The target is HypA, a hydrogenase maturation factor. The binding site spans its first helix and a strand near its C-terminus, and the binder is a 75-residue minibinder.

Target sequence: MHEMSLMESVIEIVCETARQNGATRVKSVRLDVGVLSHVNPDALIFCYEAVRHGTVADSATLEINRIAGEGWCLDCGKTVALEERFGACPDCGRHRVQMTAGDELKIRDMEVI

Starting binder: GDDDDMNAVTRVFLALERRVNAAMRRGADEAEETAEVGGYEVEVRRRRSAPDDDDDDDGDDRRRRVADFTIRPID

Predicted starting complex, target first:
């Protein structure tokens, strides 16, 4: 997933959602970005500065928060925390953990006028 | 390419959002739609107050919550 294309899509969704709600300007956007994603938050911020120009989000602030990673441990039969995509289970130490959360991007909310 | 995939993701998200919003207008307290497109799973979910109540009850900032939009690579 390229950060520029992703940010372009995020801004288009934000702008269309604002339009559907009768808003004329977006003041803020809050994004959650998974720690296990291939997405660099600093790169997203850089892309945002380019993509927002000429849109109703041109003056909006962007807040990015990280989502914790989770995976199913095949040996323990339960969900465990993951700090990296192919990390070991913190309970048993084996590398038989299937990622189940933390690789997503989410638009949490936005503020409009 | 990736640009084409993300354009498809955007179109699907907006369609799912319309379906979720329609369910909320019919009185659901919570609605969720999912789809797969361009190698991604897209989820739209909305919950909270009645769908016909789109006021900004915190009132001072005109903050409006977007339906939770989640995108995840399938592989």
């Amino acid at each position: 997933m390229h950060e520029m294309s992703l940010m372009e899509s995020v801004i288009e969704i934000v702008c269309e959602t604002a339009r559907q709600n009768g808003a004329t300007r977006v003041k803020s956007v809050r994004l959650d970005v998974g720690v296990l994603s291939h997405v660099n938050p600093d790169a997203l911020i850089f892309c945002y500065e380019a993509v927002r120009h000429g849109t109703v989000a041109d003056s909006a602030t962007l807040e990015i928060n990280r989502i914790a990673g989770e995976g199913w441990c095949l040996d323990c039969g339960k969900t465990v925390a993951l700090e990296e995509r192919f990390g070991a289970c913190p309970d048993c130490g084996r590398h038989r953990v299937q990622m189940t959360a933390g690789d997503e991007l989410k638009i949490r909310d936005m503020e409009v006028i | 390419g990736d640009d084409d995939d993300m354009n498809a993701v955007t179109r699907v998200f907006l369609a799912l959002e319309r379906r979720v919003n329609a369910a909320m207008r019919r009185g659901a307290d919570e609605a969720e739609e999912t789809a797969e497109v361009g190698g991604y799973e897209v989820e739209v979910r909305r919950r909270r107050s009645a769908p016909d109540d789109d006021d900004d009850d915190d009132g001072d900032d005109r903050r409006r919550r977007v339906a939770d939009f989640t995108i995840r690579p399938i592989d």

At the start, the binder's first helix lies along the target helix, while binder F69 and I71, on its third strand, form backbone hydrogen bonds with target I107 and L105. All structures and outcomes here are computed, not measured in an assay. Each trial makes substitutions in the best binder so far, the parent, and is compared with it.

How does M6H/D68Y/D75N look for binding? Poor: predicted binding deteriorates. In the parent, M6 rests against target S5, L6 and S9, D68 forms a salt bridge with target K106, and D75 grazes target R85. Losing the methionine's packing or the salt bridge could be costly, but the variant cannot be placed reliably and no substitution can be singled out.

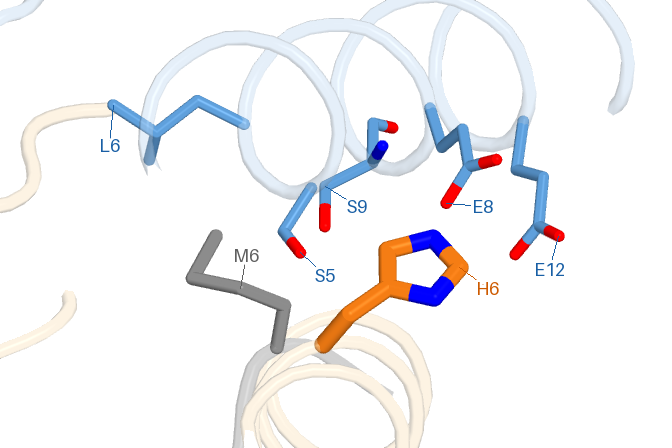
M6H, with the old side chain in gray, the new one in orange, and target S5, L6, E8, S9 and E12 in blue. These views use one predicted model apiece and draw its polar contacts as dashes; a bond that most other predictions lack is treated as absent in the text.

Should Y40Q be considered a downgrade from the parent? Yes, a predicted downgrade. Binder Y40, on the second strand, touches target M1, whereas the glutamine variant has no dependable pose. The aromatic ring may support that contact or the binder's own fold.

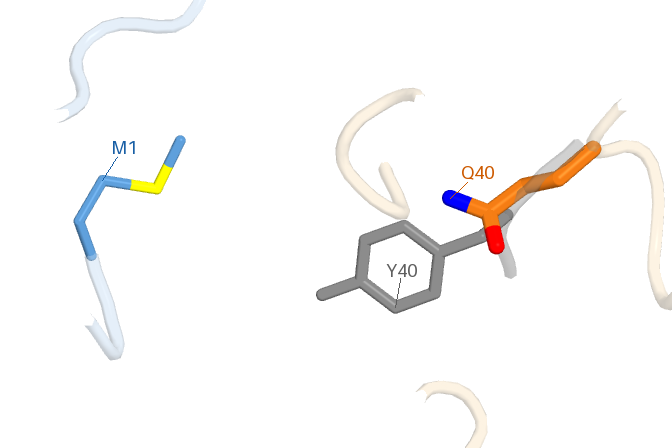
Y40Q beside target M1.

Would V66F help or hurt the interaction? It is predicted to help, and the variant becomes the parent. In a binder loop, valine touches target T17 and M110; phenylalanine keeps both and also reaches target N21 and V112. The larger ring probably fills the space between the target's helix and strand better. Binder Y40's packing against target M1 is lost, so that contact appears dispensable.

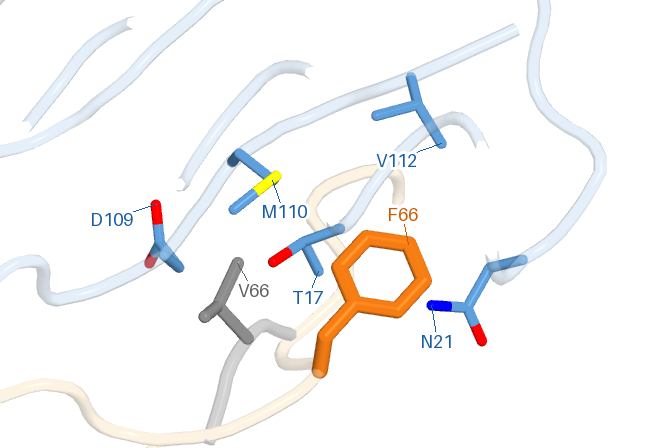
V66F among target T17, N21, D109, M110 and V112.

What is the verdict on G59E: a help, a hindrance, or neither? Neither, really, in the prediction, so the parent stays. Neither residue at this spot in the binder's second helix makes lasting contact with the target. Nearby, binder R63 gains a salt bridge to target E111, without evident benefit.

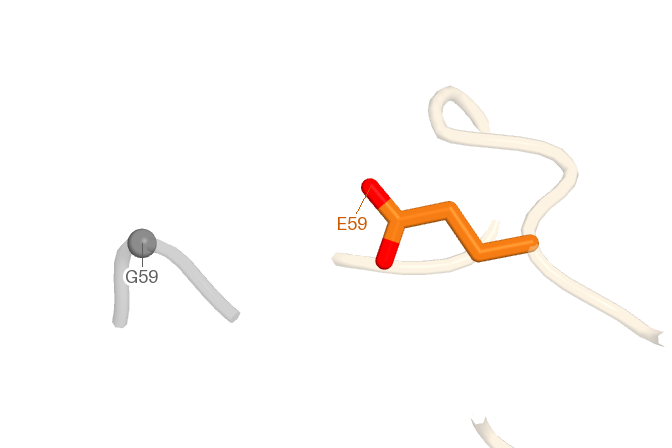
G59E, with the old binder laid onto the new pose and no target residue close enough to draw.

Would Y40F/R63H/F66H hurt the binder's grip? Yes, it is expected to weaken binding greatly. The parent's Y40 only brushes target H2, and its R63 only brushes target M110 and E111, while its F66 is well packed. A smaller, more polar histidine at 66 is therefore a plausible cause, but the substitutions come together and the variant's pose is uncertain.

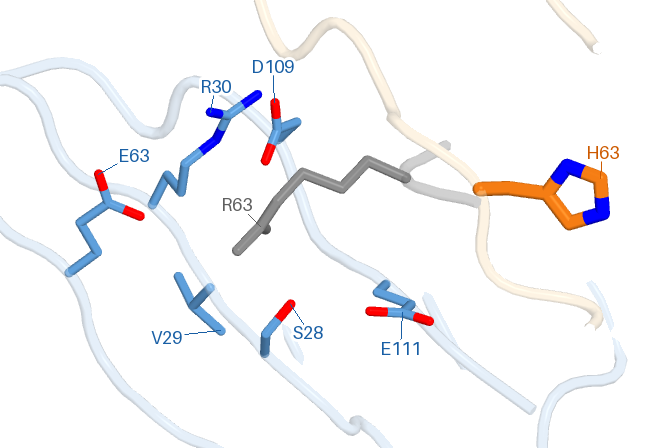
R63H, with the variant laid onto the earlier design's pose, near target R30, D109 and E111.

Does D2P/F66V/P73Q raise, lower or preserve binding? It lowers predicted binding. The binder gives up the aspartate that hydrogen-bonds to target H2, the ring that reaches target N21 and V112, and a proline that skims target R85 and D103. Reversing the earlier gain at 66 probably contributes, though there is no trustworthy pose to confirm it.

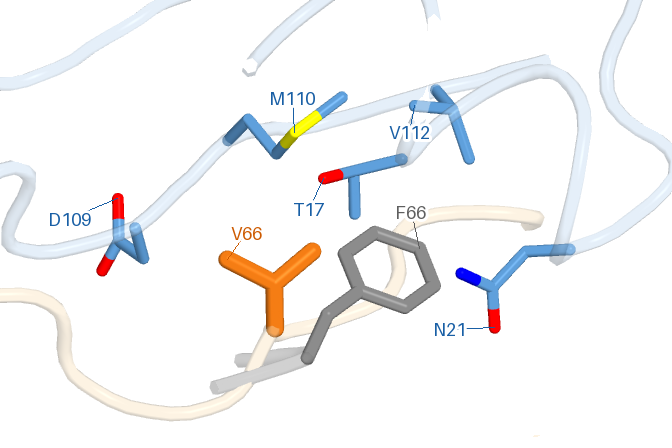
F66V among target T17, N21, D109, M110 and V112.

How does P73Q alone look for binding? Unremarkable, with predicted binding about unchanged, and it is not kept. The glutamine, on the binder's third strand, reaches target H38, while binder E17 loses its hold on target T17. This suggests that the previous setback owes more to D2P, F66V or the combination.

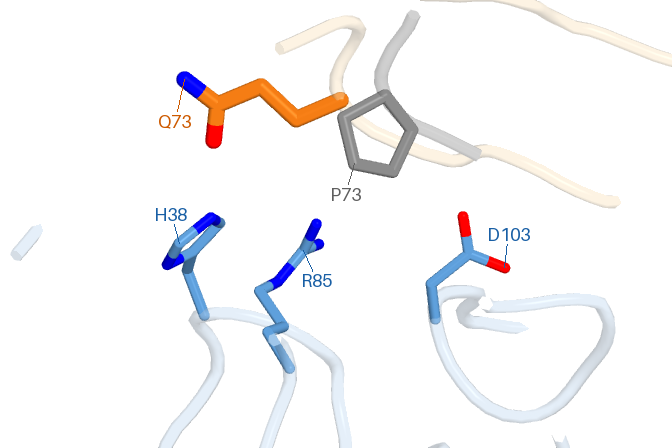
P73Q near target H38, R85 and D103.

Is D68E a downgrade from the parent? No, it is a large predicted upgrade and is carried forward. On the binder's third strand, aspartate lies against target K106, whereas glutamate lies against target R108. The extra methylene keeps the negative charge and probably gives it better reach along this basic stretch. Binder T70 also gains contact with target K106, and binder R62 with target I113.

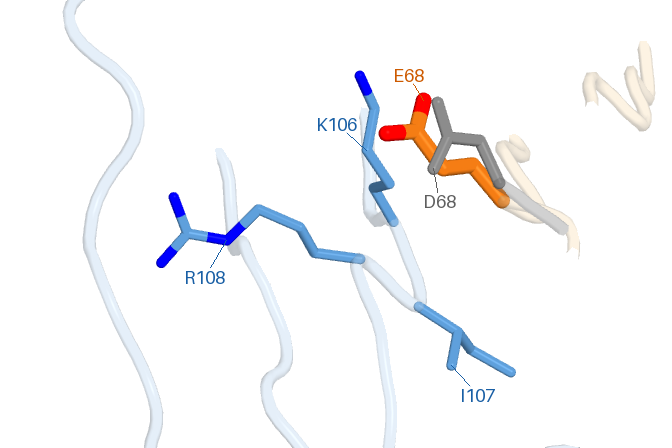
D68E beside target K106, I107 and R108.

Would T70E help or hurt? It hurts predicted binding badly. Threonine, on the same binder strand, touches target E104 and K106. Glutamate keeps only the E104 contact, bringing like charges together. Repulsion is the likely explanation: an acid that suits position 68 meets a different neighbor just two residues along.

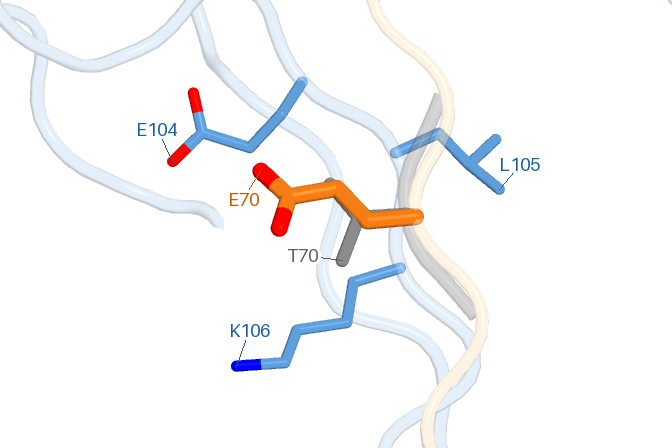
T70E beside target E104, L105 and K106.

Is R64L a help, a hindrance, or neither? A major hindrance, by prediction. Arginine, in the binder's second helix, hydrogen-bonds to target N21. Leucine instead nestles against target N21 and V112 and forms a backbone hydrogen bond with target M110. However, binder F66 loses its packing with target V112, and binder I71 with target L105. These losses and the missing polar side chain may outweigh the gains.

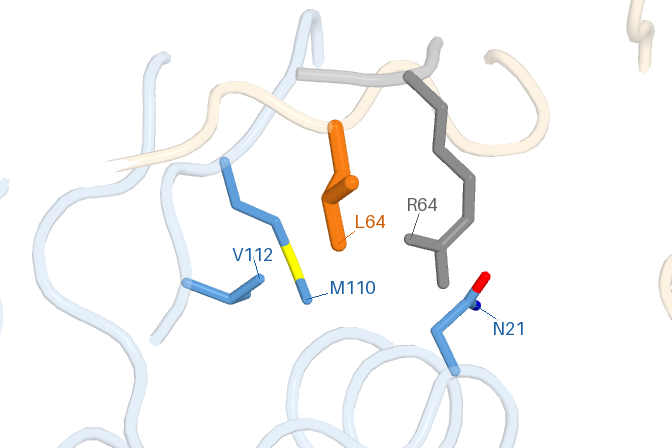
R64L, with the old binder laid onto the new pose, near target N21, M110 and V112.

Would D75Q loosen the binder's grip? No, predicted binding holds steady, and the parent is retained. The binder's last residue trades a glancing contact with target R85 for equally faint ones with target M99 and D103. Binder R62 also leaves target I113, which suggests that this contact matters little.

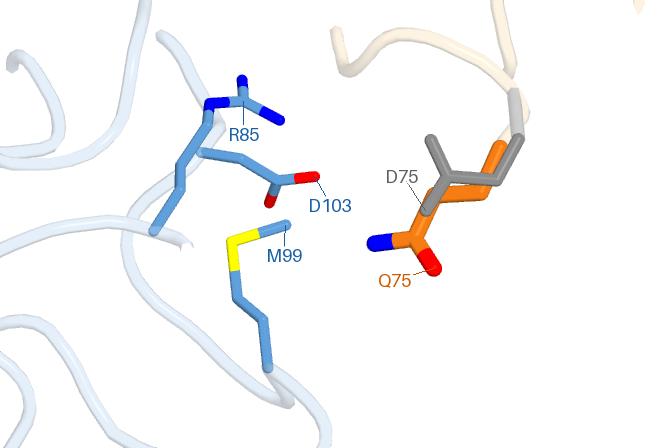
D75Q near target R85, M99 and D103.

Does L14A raise, lower or preserve binding? It lowers modelled binding. Leucine, on the binder's first helix, presses against target I13 and E16, while alanine makes no lasting contact. A methyl group is probably too short to cover this part of the target helix.

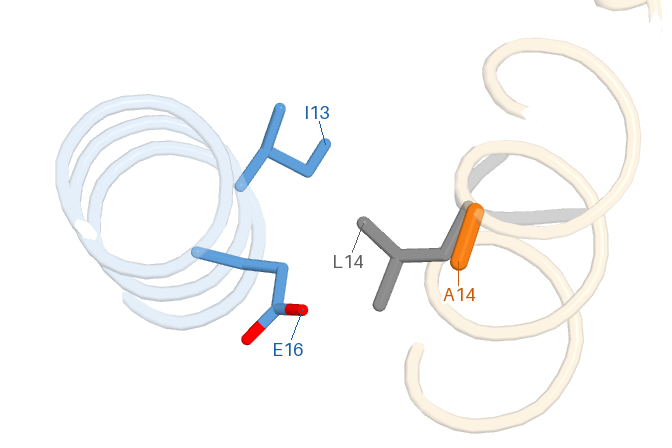
L14A opposite target I13 and E16.

How does M6V look for binding? Poor, as computed binding weakens. Binder M6 lies against target S5 and L6 and has a backbone hydrogen bond to target S9; valine retains only the S5 contact. A long, flexible side chain seems to fit here better than a short, branched one, which is also less favorable in a helix.

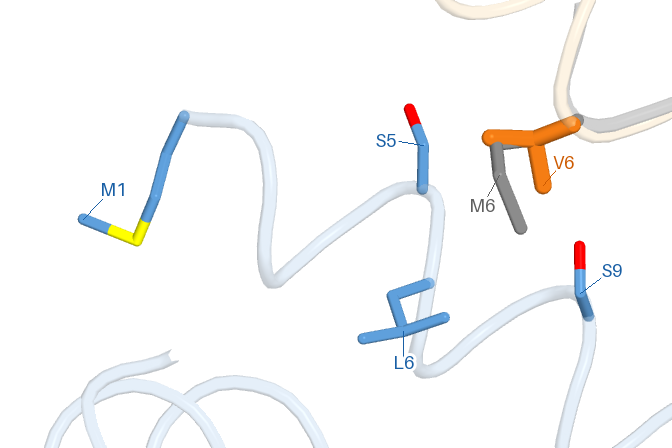
M6V near target M1, S5, L6 and S9.

Should D2E/V12A/E36T count as a downgrade? No, the prediction is essentially a lateral move, and none of it is kept. Either acid at binder position 2 only skims the target's N-terminus. Binder positions 12, in the first helix, and 36, in the first strand, make no stable target contact before or after.

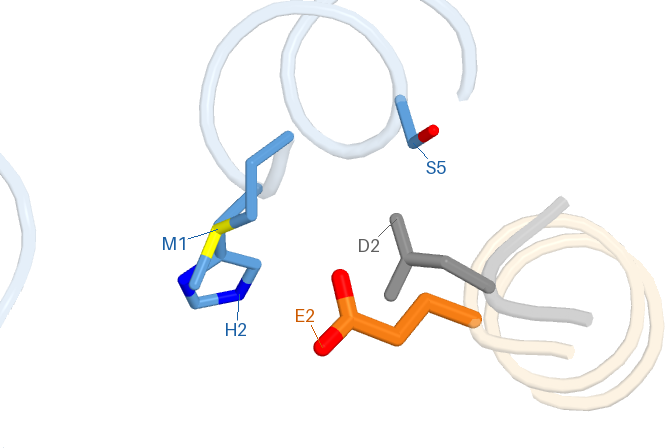
D2E, from the triple substitution, near target M1, H2 and S5.

Would D2E alone help or hurt? Neither, really: expected binding is similar, so the parent stands. Glutamate now hydrogen-bonds to target H2, which aspartate only grazes, and binder E68 gains a salt bridge to target K106. Added contacts do not always make a better design.

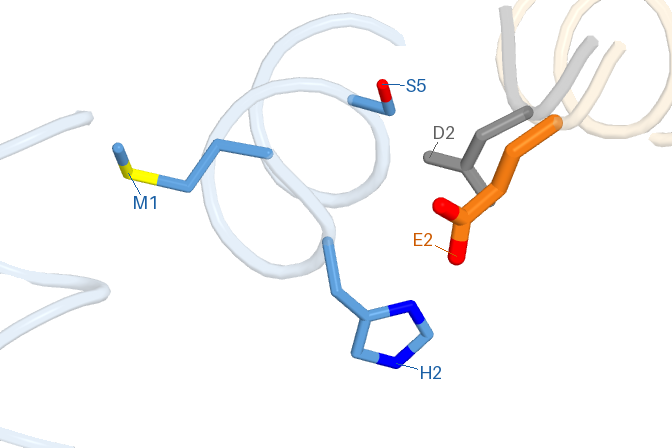
D2E alone, near target M1, H2 and S5.

What is the verdict on D2E/F13M/D29G? A help to predicted binding, and all three are kept. Binder E2 touches and hydrogen-bonds to target H2. Binder M13 rests on target I13 as phenylalanine does, and loop position 29 has no steady target contact either way. Since D2E alone is neutral, the gain may involve methionine's flexibility, glycine's freedom in the loop, or the combination. The contacts do not settle it.

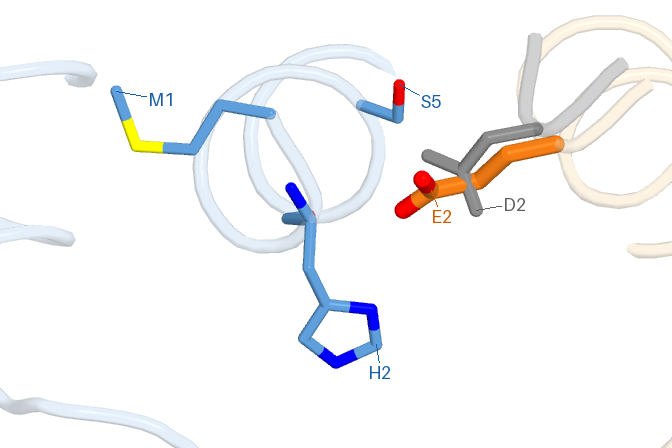
D2E, made alongside F13M and D29G, near target M1, H2 and S5.

The best design overall carries D2E/F13M/D29G/V66F/D68E. It has a confidently modelled interface and is predicted to bind far better than the start.

Final binder: GEDDDMNAVTRVMLALERRVNAAMRRGAGEAEETAEVGGYEVEVRRRRSAPDDDDDDDGDDRRRRFAEFTIRPID

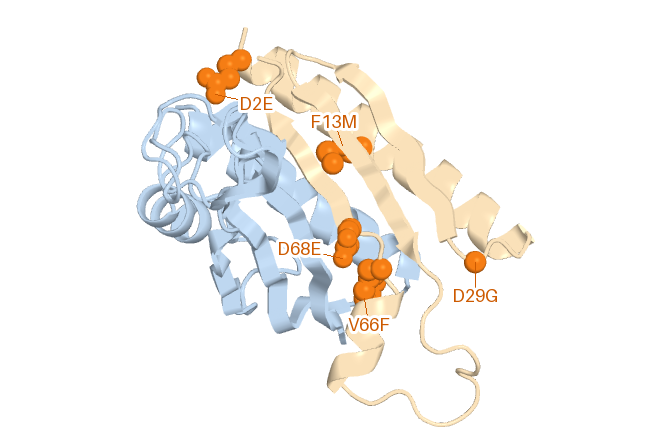
The final complex, with the target in pale blue, the binder in pale orange, and side chains that differ from the start as orange spheres.

What does HypA want from a binder? The predictions most clearly favor a large hydrophobic ring at binder position 66, between target T17, N21, M110 and V112, and glutamate at 68, which forms salt bridges with target K106 and R108 in the final model. They also favor long nonpolar side chains against the target helix, as in binder M6 and L14, along with arginine at 64 and threonine at 70. Binder F69 and I71 pair with the target strand, and binder T10 and E17 hydrogen-bond to the target helix, though no trial changes them. Either phenylalanine or methionine at binder 13 covers target I13.

The predictions argue against shortening binder residues 6 or 14, placing an acid at 70 beside target E104, or introducing leucine at 64 or glutamine at 40. Binder positions 2, 59, 73 and 75 tolerate the single substitutions tried, with no predicted gain.